# Side-chain replacements in a minibinder against GloB

The site on GloB, a beta-lactamase domain-containing protein from the TACK group, poses a problem of mixed chemistry. Its helices and loops carry aromatic and aliphatic side chains among charged and polar ones. A binder has to cover nonpolar surface while leaving each polar group either a partner or access to water.

Target sequence: MEFMQIIVGNMKNFTYIVGDSKTRNGFIIDPSYDIDKVITAVRKLDLNIKYIFNTHSHWDHTIGNKEAVQRTGGQICAHSSAPTNKDRSLKDKEVIKLDALTLRIMHTPGHTPDGICYLLSDKTDTKKNYLFTGDTLFVGGCGRTDLPGGKDEDLFKSFQKIMKLDDHVKICPGHDYGSRLISSIRYEKRHNSYLQFENKEEFKTVMRTANR

Starting minibinder, 68 residues: MRIKPGMEVRLIRRKGQRLVLLVIVPPVPGESMYEKEKRQRKTAKFVDREVKRILGNPDLFIFIIVVS

Folding the sequences together gives this model.
Amino acid sequence: MEFMQIIVGNMKNFTYIVGDSKTRNGFIIDPSYDIDKVITAVRKLDLNIKYIFNTHSHWDHTIGNKEAVQRTGGQICAHSSAPTNKDRSLKDKEVIKLDALTLRIMHTPGHTPDGICYLLSDKTDTKKNYLFTGDTLFVGGCGRTDLPGGKDEDLFKSFQKIMKLDDHVKICPGHDYGSRLISSIRYEKRHNSYLQFENKEEFKTVMRTANR
Amino acid sequence: MRIKPGMEVRLIRRKGQRLVLLVIVPPVPGESMYEKEKRQRKTAKFVDREVKRILGNPDLFIFIIVVS
């Protein structure tokens, strides 16, 4: 599996490039600022981009969509509720196969109503599982819920879904806000303060105390 | 609990040796997101050390959320 995490823009966004090592077919997650940097990496990896996945509809995760389509021919995929111009509407539990690669769609609202975590597996290496969490879950943090469409109760429920994933699954966040670039379900369950709440009322109290 | 002026520390949850603390600090006007994140990590390290010292228990596992 080809995999690249690229820091872009002034808000420390992560754009991801993933590809099948045999077929060279791949995808981009959250094309953002600095699209020339991303396209250069796609070319260095010798990838044919089939899909452009958005974790959610915020501008800093979608601003590169149009140029990414123009320069790669990839199809824009986002949750059916996203206001983003998209070629394919995604729904919870949907499965997308790209050669040896499989993406499982997890609808994880809270930061936005359209938030998705993408669960990647590779048939040729069963130890390589990645969750692209966008702004739902960060390394050591979580997305804010006080912007339009945000809902802390939904985010809490989405965290319960995420915490049921296998401990070895890697966490690939939407921003470089943590102590490490990539984490794991095991590590975040043990160390992420926002995953330590017993009930939604504890979580709501914290999320509503101040602007984050 | 107050560790220093301008800082409020609230206990959200305790389960044995595991604590979840909410730390409320004054905002810094004009602070970038990078500067805010760096300051929050420094604040969390400070609170972790001081709470362990005050409670006399270095084995506490403290989850800290810093807000402003």

All structures and outcomes here are computed, and none has been confirmed by experiment. Each candidate is made from, and compared with, the parent sequence, meaning the best design up to that point.

1. R13Y/R18D/M33K/S68Y is predicted to be very harmful. In the parent sequence, Arg13 on strand 1 lies against target Glu198 and Glu202 and forms a salt bridge with Glu198. Binder Arg18 and Ser68 only graze the target, and Met33 has no stable contact. The candidate cannot be placed reliably. Removing positive charge near two glutamates is a plausible cause, but the four replacements cannot be judged separately.

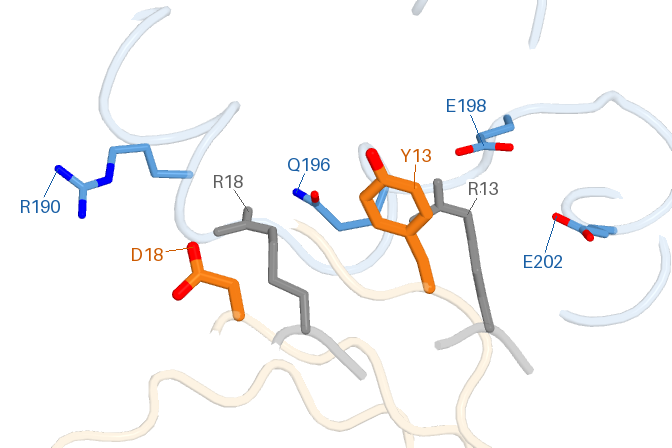
R13Y/R18D with target Arg190, Gln196, Glu198 and Glu202, showing old side chains in gray, new ones in orange and target residues in blue. These views use one predicted model apiece and draw its polar contacts as dashes; a bond that most other predictions lack is treated as absent in the text.

2. R13V/R18P/K36M/E37L is computed to be strongly unfavorable, and no dependable binding geometry emerges. Valine cannot reproduce the Arg13 salt bridge, and proline at position 18 removes a backbone hydrogen-bond donor from strand 2. Either could matter, as could the changes to Lys36 and Glu37, which brush the target from helix 1.

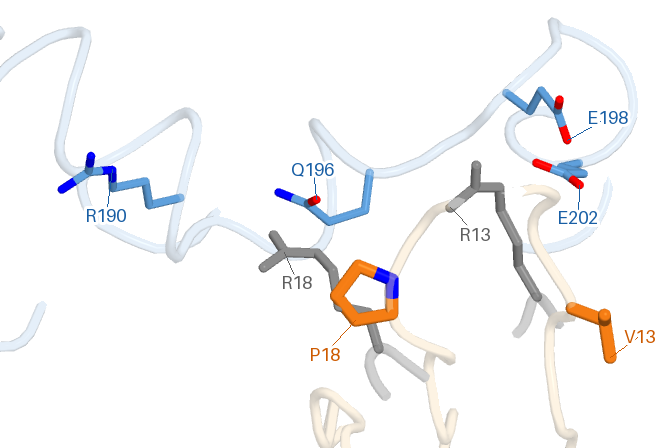
R13V/R18P laid onto the parent's pose, with target Arg190, Gln196, Glu198 and Glu202.

3. I65V is predicted to be harmful. Ile65, on strand 3, nestles among target Ser193, Tyr194, Phe197 and Val206, whereas the valine candidate has no trustworthy pose. Valine keeps the branching but is one carbon smaller, which suggests that this largely nonpolar patch needs the full reach of isoleucine.

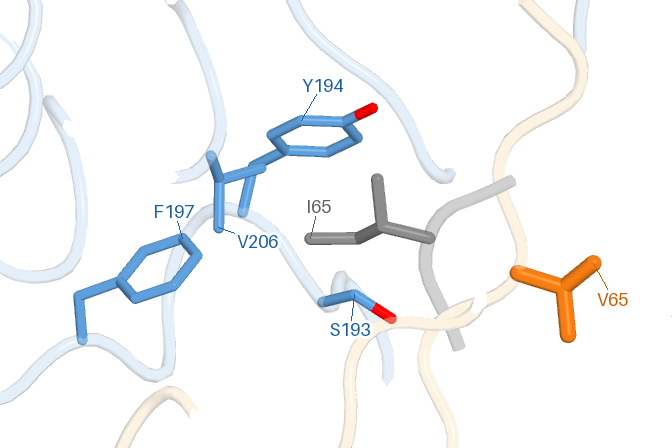
I65V laid onto the parent's pose, with target Ser193, Tyr194, Phe197 and Val206.

4. I12M is computed to be highly unfavorable. From strand 1, binder Ile12 rests on target Phe197, Glu202 and Val206, and with methionine the binder's placement becomes uncertain. Both residues are hydrophobic, so the difference may lie in isoleucine's compact shape and its preference for strands.

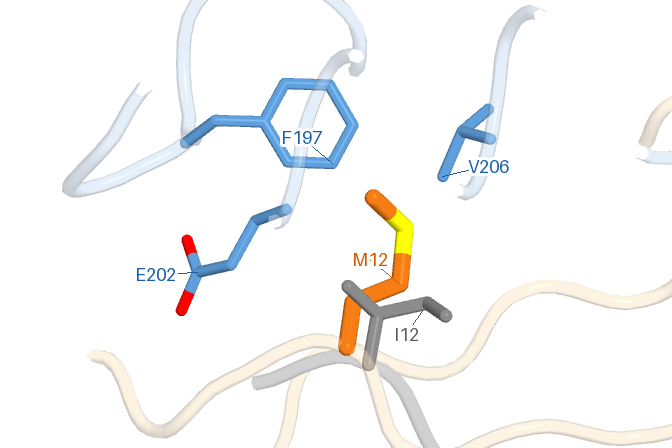
I12M laid onto the parent's pose, with target Phe197, Glu202 and Val206.

5. V20L is predicted to be very helpful. On strand 2, leucine meets the same target residues as valine, Gln196 and Phe197. Nearby, binder Arg13 gains a hydrogen bond to the backbone of target Gln196, while Ile12 loses contact with target Phe197. The longer side chain may fill the space over the aromatic ring better and let the strands settle differently. This candidate becomes the parent sequence.

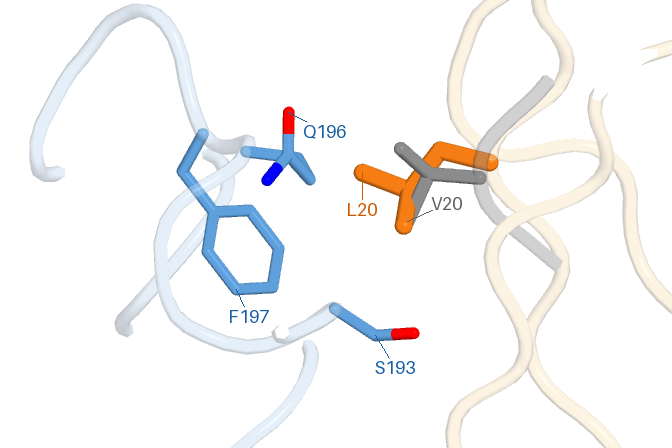
V20L with target Ser193, Gln196 and Phe197.

6. I24N is computed to be strongly unfavorable. Ile24 on strand 2 leans on target Thr209, but asparagine finds no lasting partner, and binder Leu22 also comes away from target Val206. A polar amide probably interrupts the row of nonpolar side chains along this face of the strand.

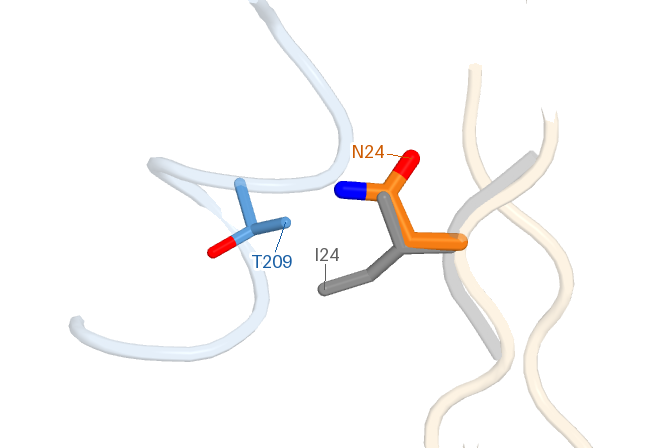
I24N with target Thr209.

7. R18K/M33E/K36R/G56K is predicted to be very harmful. In the parent sequence, Arg18 hydrogen-bonds to target Gln196 and Met33 skims target Tyr177, while Lys36 and the loop residue Gly56 make no consistent contact. The candidate has no reliable pose, so the cause stays open. Loop glycines often adopt backbone angles that other residues resist, and can matter without touching the target.

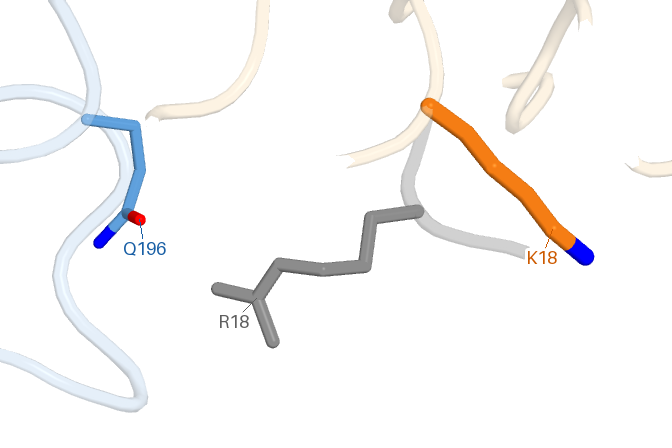
R18K with target Gln196.

8. K15H/I65S is computed to be highly unfavorable. Lys15 on strand 1 forms a salt bridge with target Glu198, which histidine hardly reaches. Ser65 hydrogen-bonds to target Ser193 and still meets Tyr194, but gives up Phe197 and Val206. Binder Arg41 gains contact with target Ser179. The lost charge pair and the lost nonpolar packing may both contribute, and the latter agrees with I65V.

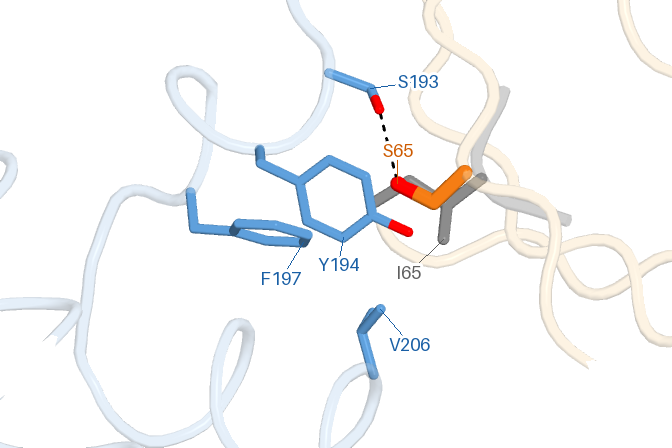
I65S with target Ser193, Tyr194, Phe197 and Val206.

9. E37A/R41Q is predicted to be helpful. Both positions lie on helix 1. Ala37 still sits against target Tyr177, and Gln41 keeps the hydrogen bond to that residue's backbone while losing contact with target Gly178. Binder Tyr34 now reaches Tyr177 too. A small, uncharged alanine may let the helix fit the ring more comfortably, though neither replacement is tested alone. Both enter the parent sequence.

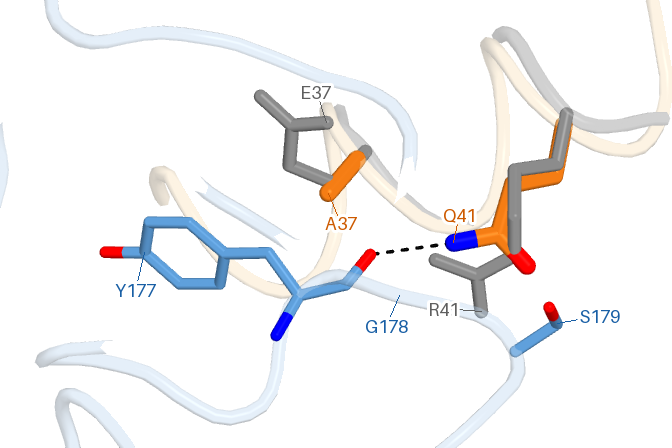
E37A/R41Q with target Tyr177, Gly178 and Ser179.

10. K15N/V67Q is computed to be strongly unfavorable. Asn15 reduces the salt bridge with target Glu198 to a hydrogen bond. On strand 3, Val67 covers target Thr209 and Ala210, whereas glutamine holds on to neither. Binder Ile12 and Leu22 also lose packing, while Phe61, Ile62 and Phe63 gain contacts. The sheet appears to shift away from target Val206 and Thr209, and either replacement could be involved.

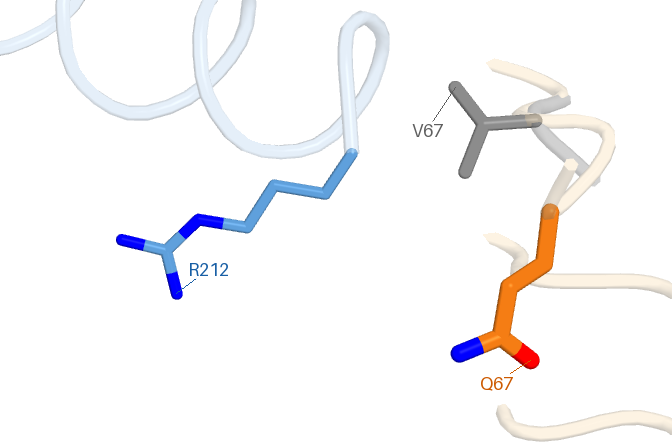
V67Q with target Arg212, the old binder laid onto the new pose.

11. M33I is predicted to be very harmful. In the current parent sequence, Met33 on helix 1 lies against target Tyr177. Isoleucine does so too, and binder Leu20 picks up contact with target Gln196, so the contacts do not explain the result. Branching next to the backbone may suit this helical position poorly.

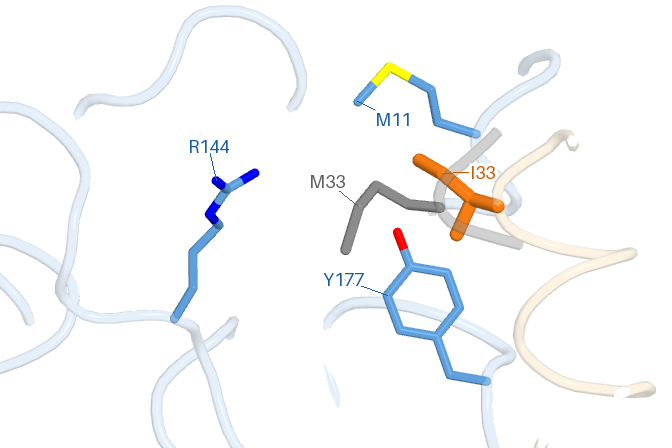
M33I with target Met11, Arg144 and Tyr177.

12. M33F is computed to be highly unfavorable. The methionine contact with target Tyr177 gives way to a complex that cannot be modelled with confidence. A rigid ring may be too bulky here. Together with M33I, this suggests that hydrophobicity alone does not satisfy position 33.

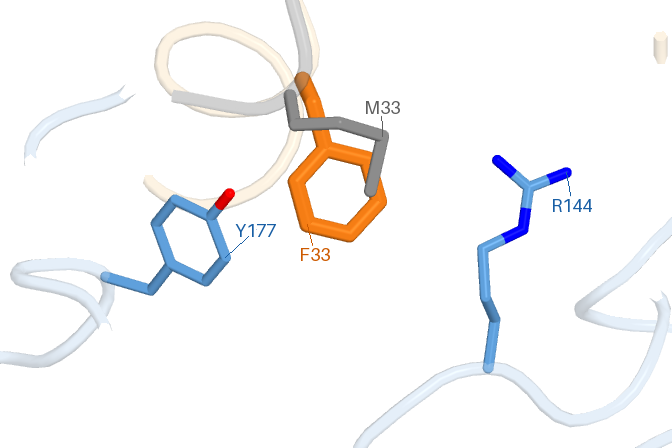
M33F with target Arg144 and Tyr177.

13. K4G/R18K/Q41R/F61E is computed to be favorable. The restored Arg41 keeps the hydrogen bond to the backbone of target Tyr177 and adds packing against Gly178 and Ser179. Binder loop position 4 stays out of contact, Lys18 loses a faint touch on target Gln196, and Glu61 on strand 3 only grazes target Arg190. Binder Val67 loses target Thr209. Arginine's reach may help, as may a negative charge near Arg190, but neither effect is isolated. All four replacements are carried forward.

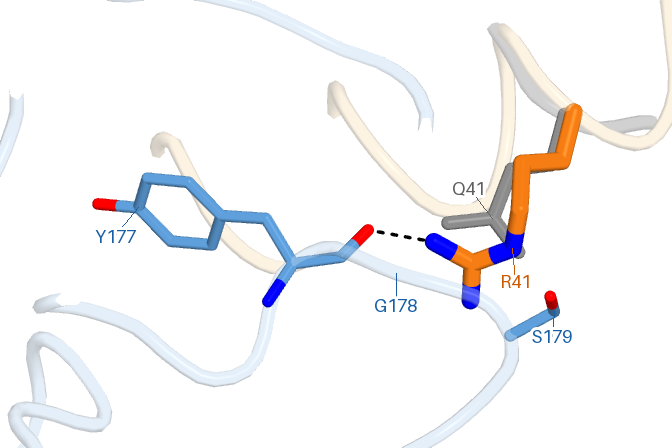
Q41R with target Tyr177, Gly178 and Ser179.

14. M33E is predicted to be harmless but brings no gain, so the parent sequence stays. Glutamate preserves the contact with target Tyr177 and adds a salt bridge to target Arg144, while binder Arg41 loses target Ser179. Like methionine, glutamate is flexible and unbranched near the backbone, which may be why it fits where isoleucine and phenylalanine do not.

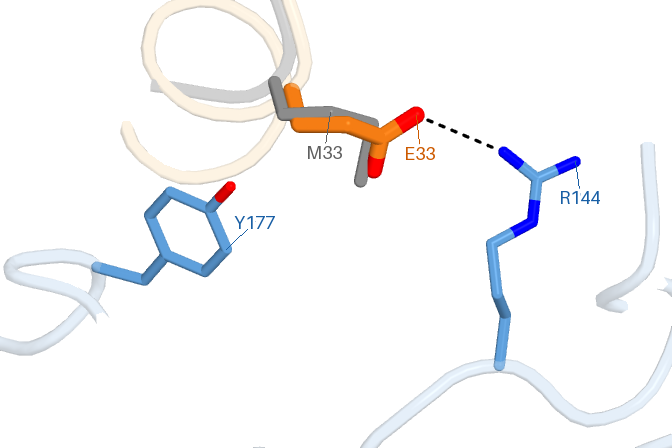
M33E with target Arg144 and Tyr177.

15. K36R/K42R is computed to be neutral and is not retained. Neither helix 1 lysine engages the target steadily. Arg42 remains free, and Arg36 approaches the like-charged target Arg144 at no evident cost. Swaps that preserve charge seem to matter little at these peripheral positions.

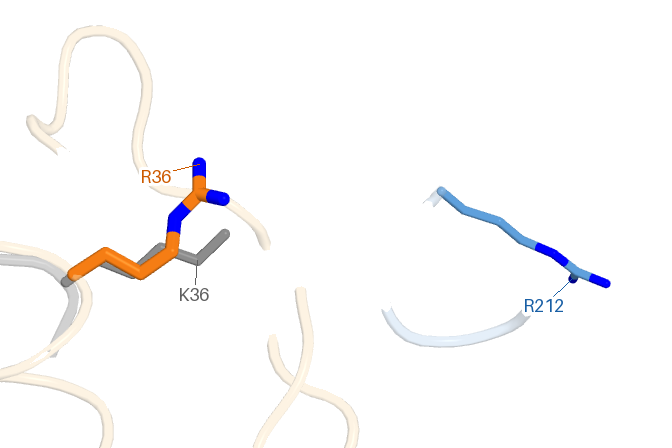
K36R with target Arg212.

16. K18R/L19I is predicted to be harmless, without improving on the parent sequence, which stands. On strand 2, Arg18 makes a hydrogen bond to target Gln196 that lysine lacks, and position 19 has no regular partner with either side chain. The new bond may do little more than replace bonds to water.

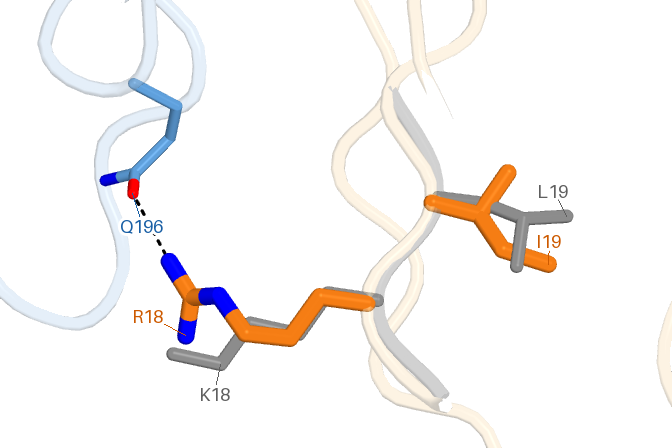
K18R/L19I with target Gln196.

17. Y34A is computed to be neutral and is not adopted. Tyr34 on helix 1 touches target Lys12, Asp176 and Tyr177, and alanine keeps all but Asp176. Binder Ser68 also gains a backbone-to-backbone hydrogen bond with target Asn211. Either the ring contributes little or the new bond offsets its loss.

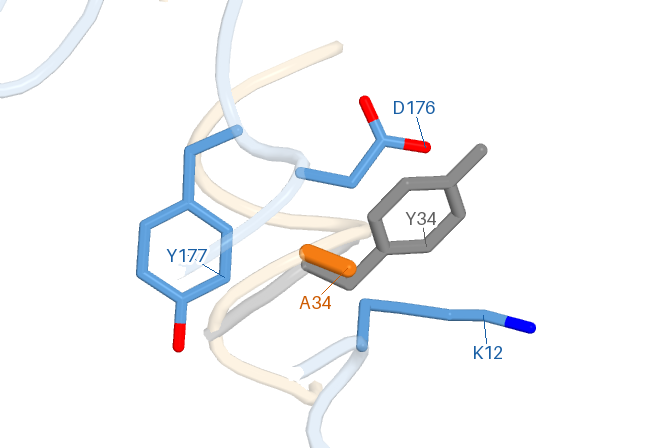
Y34A with target Lys12, Asp176 and Tyr177.

The best design overall is candidate 13, which differs from the start by K4G/R18K/V20L/E37A/F61E. It is computed to be far more favorable than the start, and its interface is predicted with confidence.

Final sequence: MRIGPGMEVRLIRRKGQKLLLLVIVPPVPGESMYEKAKRQRKTAKFVDREVKRILGNPDLEIFIIVVS

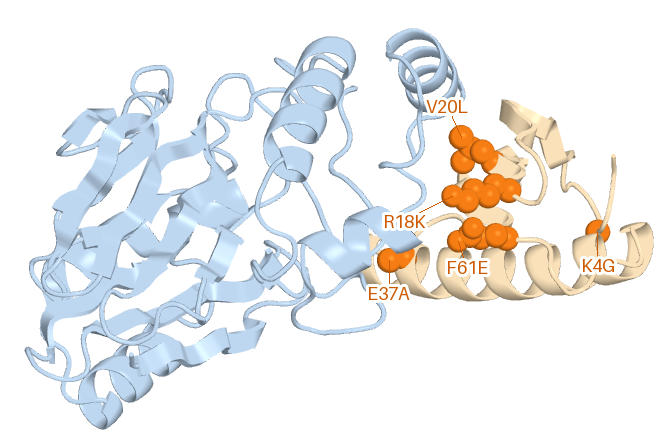
The whole final complex, with the target in pale blue, the binder in pale orange and side chains that differ from the start as orange spheres.

The predictions favor a binder whose sheet presents closely fitted aliphatic side chains to target Tyr194, Phe197, Val206, Thr209 and Ala210. Single replacements support isoleucine at binder positions 12, 24 and 65 and leucine at 20, with Leu22 and Val67 completing that surface. Alongside, binder Phe63 lies against target His191, Ser193 and Gln196, and the Ile64 backbone hydrogen-bonds to Ser193. Positive side chains at binder positions 13 and 15 pair with target Glu198, and Arg13 also with Glu202, although the evidence for their importance comes only from combined replacements.

On the binder's helix, the predictions favor a flexible methionine or glutamate at 33 against target Tyr177. The best design adds a small alanine at 37 and an arginine at 41 that bonds to the target backbone, while the ring at 34 appears dispensable. The models argue against shortening Ile65, exchanging Ile12 for methionine, putting polar residues into the nonpolar face of the sheet, and placing beta-branched or aromatic side chains at 33. An extra salt bridge or hydrogen bond at the rim brings no predicted gain in the cases tried.